The target is the carrier domain of nonribosomal peptide synthetase 1 from Ajellomyces capsulatus: EPQSERERQLAHLWKCLFGAEAEIDVQSNFFDLGGDSLMAMKLVAAARAENLLTSVADIFRHPTLAELAITLKHSD

The starting binder is an antibody Fv: VH: QVQLVQSGAEVKKPGASVKVSCKASGYTFTDAIMHWVRQAPGQGLEWMGRILPYNGDTKYAPRLQDRVTMTRDTSTSTVYMELSSLRSEDTAVYYCARQPVMGLGSGGSLDYWGQGTTVTVSS VL: DVVMTQSPLSLPVTLGQPASISCKSSQSLVLSNGDTMLNWFQQRPGQSPRRLIYKASIRDSGVPDRFSGSGSGTDFTLKISRVEAEDVGVYYCMQALKLPRTFGQGTRLEIK

Here is the predicted structure of the unmutated complex.
């Protein structure tokens, strides 16, 4: 289960992207859930709308929820 | 074009280990996920696990978790699957199969498969 | 785990006739973006599986248009509009929503 603020925010975004019934925990992998480069671009846009900065490159480098959450930056 | 070429057939005794290789070519090795799927004689397909060649992360089928290890060598674009403590029910054809993550329309699917490696476990 | 159930398990068909294979999942395979994480594979005798259909309905490159996939949610169908001799083999559905990936039991298509 997501435990940090960033993990909870990211899990919410992933549920929006993959579906409300997606079983997402801190070890979930973006690509195991069926993510691809197009969905990665959509995640970047959705995160931006929540004032969270990430990139397609970061998603590829850190595809687990926990790892990606650590890389997230807050936009001003 | 994309090719997945696997190592040759193996005959093993119960209790031994087997290590099957899968060499990828025709695409950027780290842009896809590699899965292993096996098929016992006359049976269906059983997912064994997958490895992310980018960082080496693995997930395994719970039934096999204590006996399977997947690794990769990015310098040779090769994935390995090792199964230990072999039993007669491990007799099967073992396939590597690619999940593309770049581009459109993958659906988490397995678009290219290796030719298969027959592993026979007999006393 | 998502359970995938195929029917029929054996499908004898006369050459030139249509064939239909059902696959049911124990839970919805639809993502919120509308993509359906259901795949169909063909395994000809002595060969590796070959992808036919992904996202329930999209034919893979090089797959003849006599193959079509349909369905959503939990109920899926693979149809062959006119069976040819080279279509003999076993057909599998697979869900790509979760790990472990799970397959249907397979449907053996034979010419009678």
């Amino acid at each position: 289960e997501p435990q940090s603020e960033r993990e909870r925010q990211l899990a919410h975004l992933w549920k929006c992207l993959f579906g409300a019934e997606a079983e997402i925990d801190v070890q979930s992998n973006f690509f195991d859930l069926g993510g691809d480069s197009l969905m990665a671009m959509k995640l970047v846009a959705a995160a931006r709308a929540e004032n969270l900065l990430t990139s397609v490159a970061d998603i590829f480098r850190h595809p687990t929820l926990a790892e990606l959450a650590i890389t997230l930056k807050h936009s001003d | 074009q994309v090719q997945l070429v696997q190592s040759g057939a193996e005959v093993k005794k119960p209790g031994a280990s087997v290590k099957v290789s899968c060499k990828a070519s025709g695409y950027t090795f780290t842009d896809a996920i590699m899965h292993w799927v096996r098929q016992a004689p006359g049976q269906g397909l059983e997912w064994m696990g997958r490895i992310l060649p980018y960082n080496g992360d693995t997930k395994y089928a719970p039934r096999l978790q204590d006996r399977v290890t997947m690794t990769r060598d990015t310098s040779t674009s090769t994935v390995y699957m090792e199964l230990s403590s072999l039993r007669s029910e491990d007799t099967a054809v073992y396939y590597c199969a690619r999940q593309p993550v770049m581009g459109l329309g993958s659906g988490g699917s397995l678009d290219y498969w290796g030719q298969g490696t027959t592993v026979t476990v007999s006393s | 785990d998502v359970v995938m159930t195929q029917s029929p398990l054996s499908l004898p068909v006369t050459l030139g006739q249509p064939a239909s294979i059902s696959c049911k999942s124990s839970q919805s395979l639809v993502l919120s973006n509308g993509d359906t994480m259901l795949n169909w594979f063909q395994q000809r005798p002595g060969q590796s599986p070959r992808r036919l259909i992904y996202k329930a309905s999209i034919r893979d490159s090089g797959v003849p248009d006599r193959f079509s996939g349909s369905g959503s949610g939990t109920d899926f169908t693979l149809k062959i509009s006119r069976v040819e001799a080279e279509d003999v083999g076993v057909y599998y559905c697979m869900q790509a929503l979760k790990l472990p990936r799970t397959f249907g039991q397979g449907t053996r298509l034979e010419i009678k």

Binder residues carry H: or L: for the heavy or light chain, target residues carry no prefix, and numbering runs sequentially along each chain. All structures and outcomes here are computed, and none has been measured.

The site centres on helical Phe31 and Asp32 and the loop leading to Ser37. H:Ile33 and H:Val101 lie against Phe31, while H:Arg50 and H:Lys59 form salt bridges with Asp32. On one flank the heavy chain covers Phe60, Arg61 and Pro63. On the other, CDR-L1 meets Cys16, Leu17, Phe18 and Met39. Each step edits the baseline, the best design so far.

Versus the starting baseline, H:G103R + L:K98A is predicted to bind worse. H:Gly103 in CDR-H3 hydrogen-bonds to Ser37 through its backbone, whereas L:Lys98 in CDR-L3 has no lasting contact. The variant cannot be placed reliably on the target. An arginine may crowd Ser37, but the effects of the two edits cannot be separated.

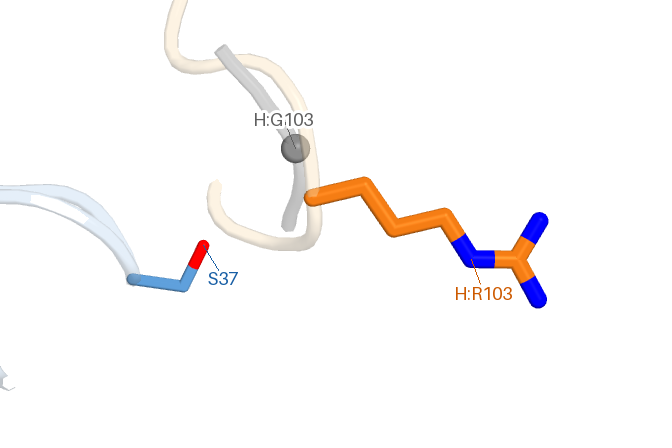
H:G103R beside Ser37, with the old side chain in gray, the new one in orange and the target in blue. These views use one predicted model apiece and draw its polar contacts as dashes; a bond that most other predictions lack is treated as absent in the text.

H:M102I is computed to be binding-neutral and is not kept. This CDR-H3 methionine rests against Ser37 and Phe60, while the shorter isoleucine reaches only Phe60. Hydrophobic cover for that ring may be the more useful of the two roles.

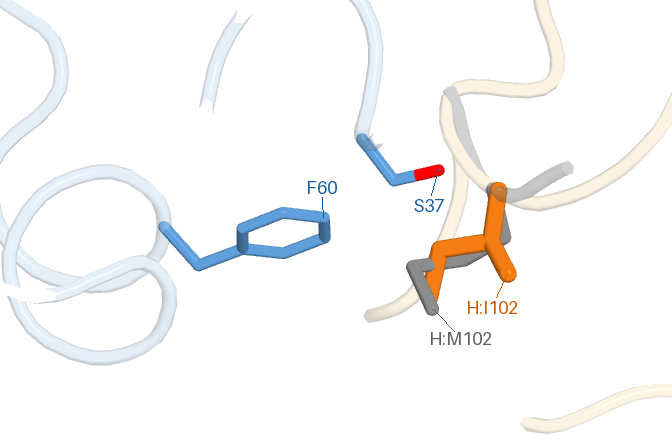
H:M102I with Ser37 and Phe60.

According to the prediction, the H:S106G variant binds much as the baseline does, so serine stays. This CDR-H3 residue only grazes Asp36, and glycine makes no persistent contact, which suggests that the hydroxyl contributes little here.

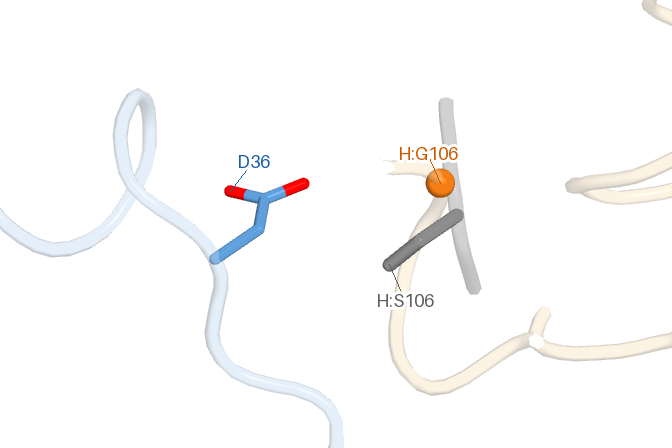
H:S106G near Asp36.

After L:S32V + L:L99K, the binder is expected to hold the target more loosely than the baseline does. L:Ser32 in CDR-L1 hydrogen-bonds to the backbone of Cys16 and Leu17, and L:Leu99 in CDR-L3 leans on Asp32. Valine removes a hydroxyl and lysine adds a charge, but the resulting complex is too uncertain to show which matters.

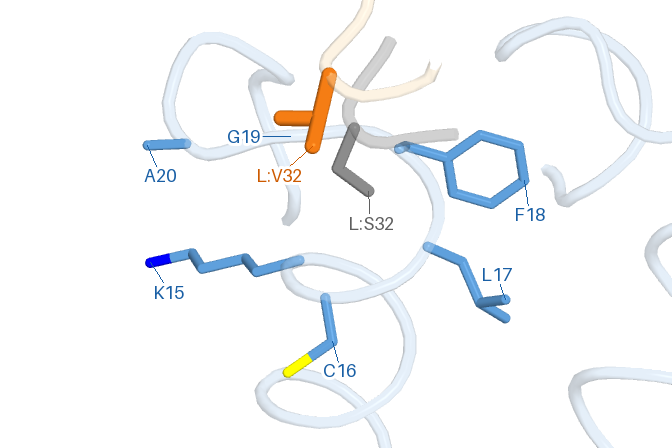
L:S32V beside the target stretch from Lys15 to Ala20.

With L:S32G introduced, predicted affinity rises, and this variant becomes the baseline. The serine's bonds to Cys16 and Leu17 give way to a backbone-to-backbone hydrogen bond with Phe18, although L:Leu31 loses touch with Met39. Glycine is small and flexible, which probably lets the loop's main chain settle against the end of this helix.

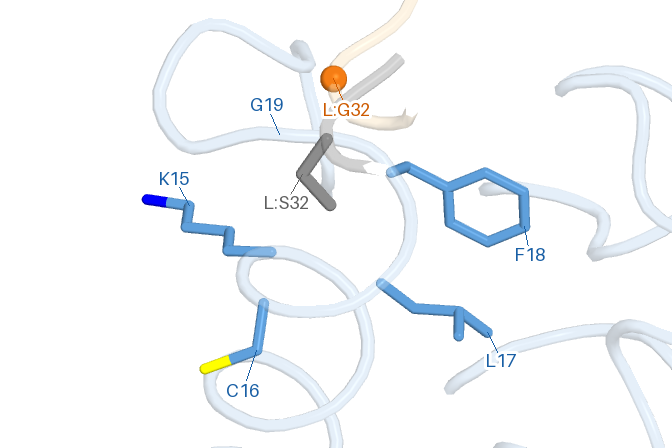
L:S32G with Cys16, Leu17, Phe18 and their neighbours.

Edited by H:M102D, the binder is predicted to bind less strongly. Methionine's packing against Ser37 and Phe60 shrinks to a faint touch on Ser37. Since isoleucine keeps Phe60 and is tolerated, the likely problem is that a short, charged side chain leaves the ring uncovered.

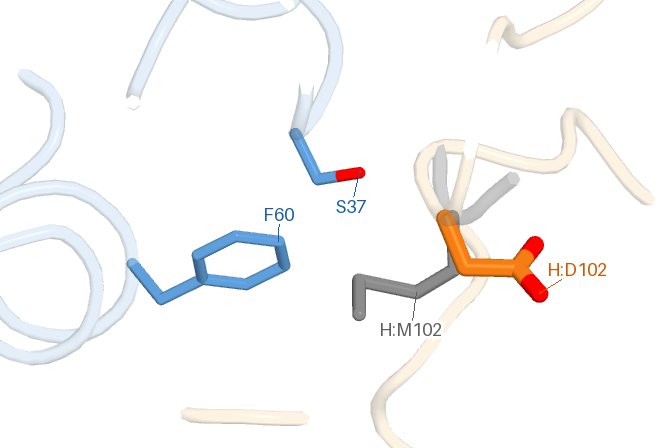
H:M102D with Ser37 and Phe60.

Versus the baseline, L:G32Y binds worse in the prediction. Tyrosine lies against Phe18 and Gly19, but the backbone bond to Phe18 disappears, as does the contact between L:Leu31 and Phe18. A bulky side chain seems to hold the loop away, and its own packing does not make up the difference.

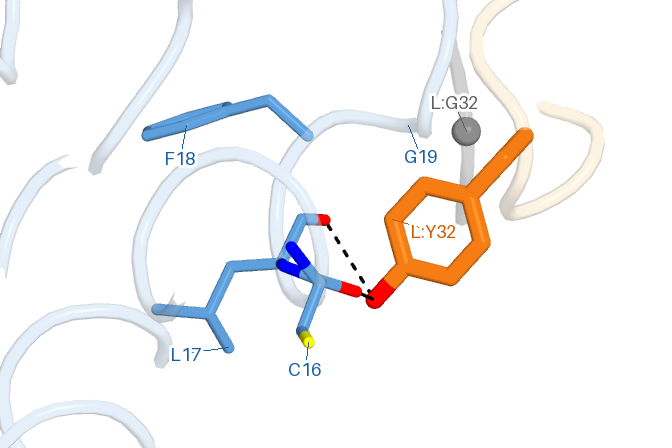
L:G32Y beside Cys16, Leu17, Phe18 and Gly19.

H:L52D is a large predicted loss for binding. H:Leu52 in CDR-H2 sits against Pro63, and with aspartate there is no trustworthy arrangement of the complex to inspect. A plausible cause is the cost of stripping water from a carboxylate beside a nonpolar surface.

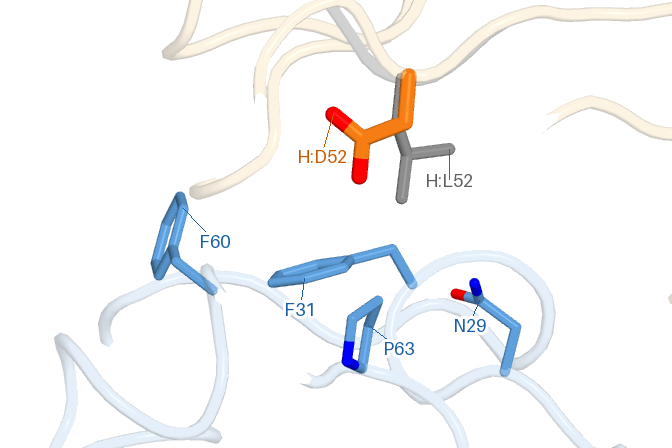
H:L52D, laid onto the earlier design's pose, with Asn29, Phe31, Phe60 and Pro63.

According to the prediction, the H:R50K + H:Y54T variant binds worse than the baseline. Both edits lie in CDR-H2. Lysine preserves the salt bridge to Asp32. Threonine bonds to the Phe60 backbone, but gives up tyrosine's packing against Phe60 and Arg61 and its hydrogen bond to Arg61. A salt bridge between L:Lys98 and Glu23 also goes. The missing ring is a reasonable suspect, though this step does not isolate it.

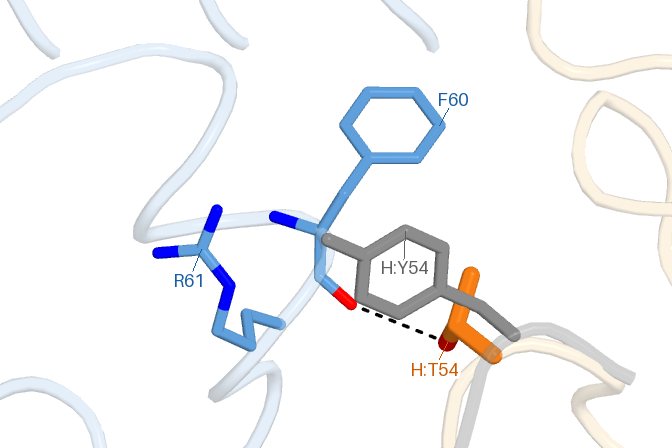
H:Y54T with Phe60 and Arg61.

After L:L97V, the modelled binder holds the target far more tightly, and the edit is carried forward. This CDR-L3 leucine only brushes Asp32, and valine only brushes Asp32 and Leu33. The larger changes are elsewhere: the H:Gly107 backbone bonds to Asp36, L:Leu31 regains Met39, and L:Gly32 adds a backbone bond to Leu17, while H:Met102 leaves Ser37. The smaller residue may let the surrounding loops seat better.

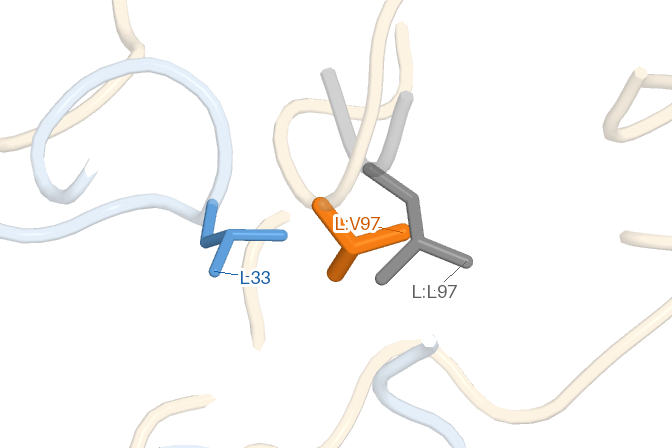
L:L97V near Leu33.

With L:A96S introduced, computed affinity rises, giving a new baseline. Alanine and serine at this CDR-L3 position both make only glancing contact with Asp32, Leu33 and Gly34. The contacts do not explain the gain, although a hydroxyl could help to steady the loop.

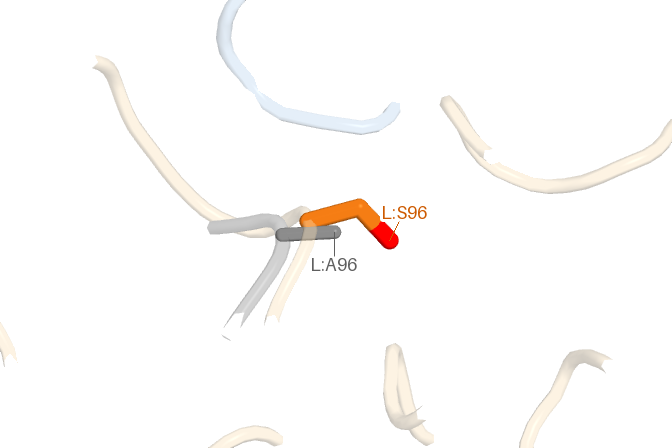
L:A96S, with no target residue close enough to be drawn.

Edited by L:L99F, the binder is expected to bind far less strongly. Phenylalanine rests on Asp32 as leucine does, and L:Met37 even gains packing against Gly34, so the contacts leave the loss unexplained. The larger, rigid ring may fit poorly beside the aspartate.

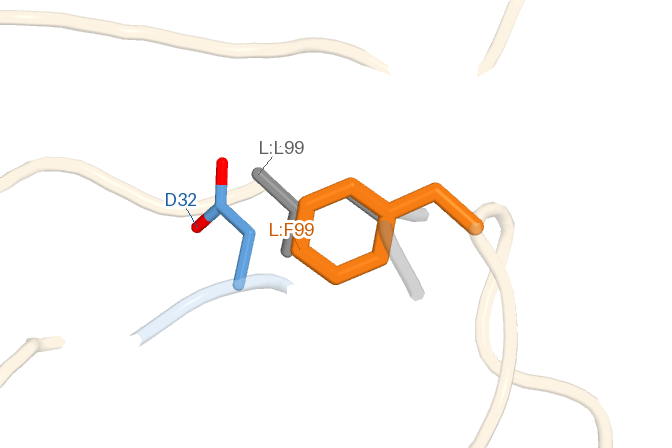
L:L99F against Asp32.

Versus the baseline, H:V101F is predicted to bind about equally well, so valine remains. Either side chain in this CDR-H3 position covers Phe31 and Phe60. The variant gains a backbone bond to Ser37, contact between H:Met102 and Ser37, and a hydrogen bond from H:Ser106 to Asp36, but H:Gly103 loses its bond to Ser37. Additional contacts need not add up to a better interface.

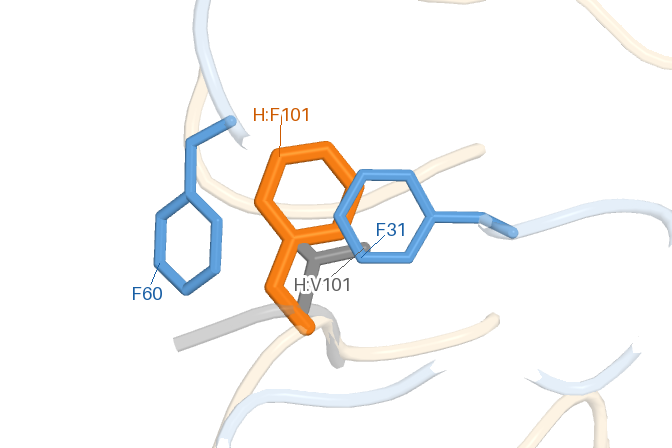
H:V101F with Phe31 and Phe60.

L:N33Q + L:M37L is a predicted gain for binding, and both CDR-L1 edits join the baseline. Glutamine keeps asparagine's backbone bond to Leu17, and its longer side chain also lies against Leu17 and Met39. Leucine fits against Gly34, which methionine only skims by this stage. H:Val101 meanwhile loses Phe60. Closer packing probably explains the gain, but neither edit can be credited alone.

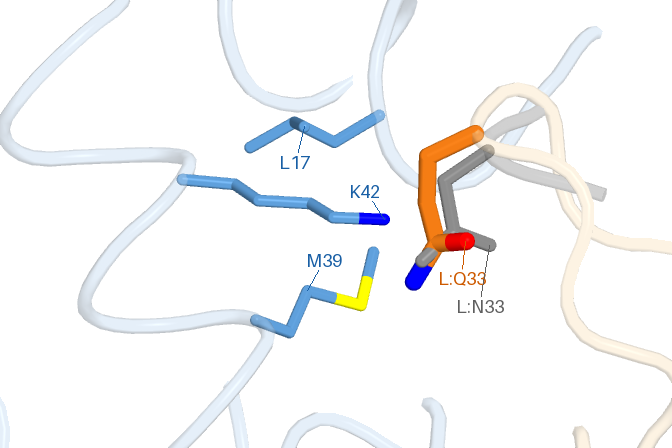
L:N33Q with Leu17, Met39 and Lys42.

According to the prediction, the L:S28R variant binds about as well as the baseline, and it is set aside. Arginine in CDR-L1 could in principle pair with Glu21, but like serine it hardly reaches that residue and forms no salt bridge. H:Val101 recovers Phe60 without evident benefit.

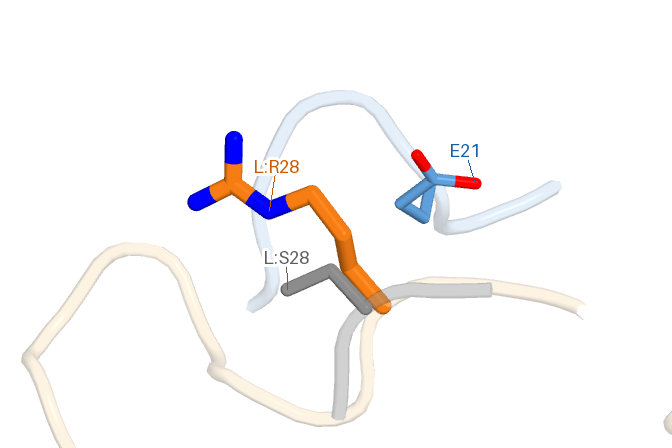
L:S28R near Glu21.

After L:L99N, the binder is expected to hold on more loosely. Asparagine stays against Asp32 and adds a hydrogen bond to it, which may not repay the cost of burying a polar amide. Together with the phenylalanine result, this suggests that the position suits a medium-sized aliphatic side chain.

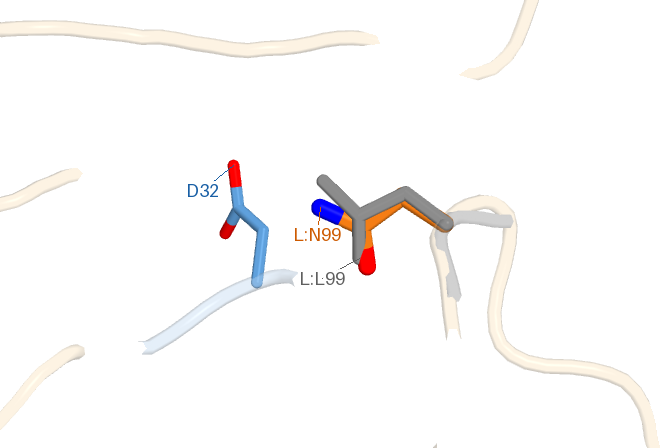
L:L99N against Asp32.

With H:G103S introduced, predicted affinity holds steady, and the baseline keeps glycine. The backbone bond to Ser37 survives, and neighbouring H:Leu104 picks up contact with Leu38. A main-chain interaction can evidently tolerate a small side chain here.

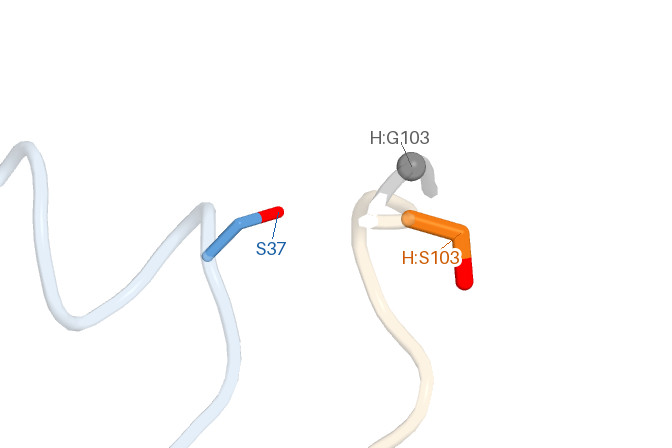
H:G103S beside Ser37.

The best design overall carries L:S32G + L:N33Q + L:M37L + L:A96S + L:L97V. Its interface is modelled with confidence, and it is predicted to bind far better than the start: VH: QVQLVQSGAEVKKPGASVKVSCKASGYTFTDAIMHWVRQAPGQGLEWMGRILPYNGDTKYAPRLQDRVTMTRDTSTSTVYMELSSLRSEDTAVYYCARQPVMGLGSGGSLDYWGQGTTVTVSS VL: DVVMTQSPLSLPVTLGQPASISCKSSQSLVLGQGDTLLNWFQQRPGQSPRRLIYKASIRDSGVPDRFSGSGSGTDFTLKISRVEAEDVGVYYCMQSVKLPRTFGQGTRLEIK

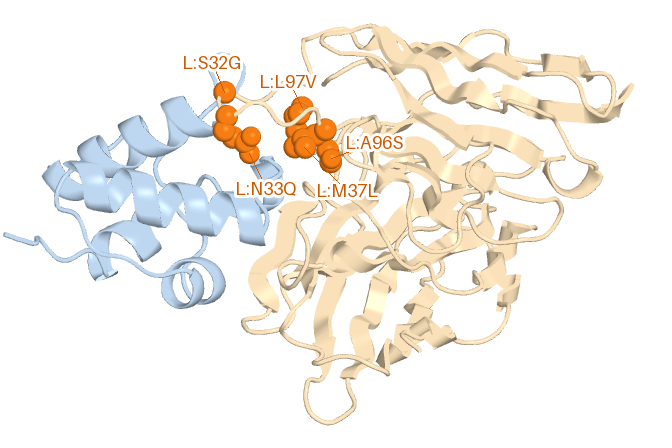
The final complex, with the target in pale blue, the binder in pale orange and the side chains that differ from the start as orange spheres.

The predictions favor a binder that surrounds Phe31 and Asp32. In the best design, nonpolar H:Ile33 and H:Val101 cover the ring, positive H:Arg50 and H:Lys59 pair with the acid, aliphatic L:Leu99 rests against it, and H:Gln99 and L:Arg101 bond to the backbone there. Nearby, the CDR-H3 main chain bonds to Asp36 and Ser37, and L:Lys55 forms a salt bridge with Asp36. Towards Phe60 and Arg61, the predictions favor a hydrophobic residue at H:102, leucine over aspartate at H:52, and possibly the ring of H:Tyr54.

On the light-chain side, they favor glycine at L:32 for backbone pairing with Leu17 and Phe18, next to L:Leu31 on Phe18 and Met39. L:Gln33 and L:Leu37 are favored as a pair, and L:Ser96 and L:Val97 each help despite scarcely meeting the target. The changes to avoid are aspartate at H:52 or H:102, a bulky ring at L:32, and an aromatic or polar replacement for L:Leu99, even one that adds a hydrogen bond.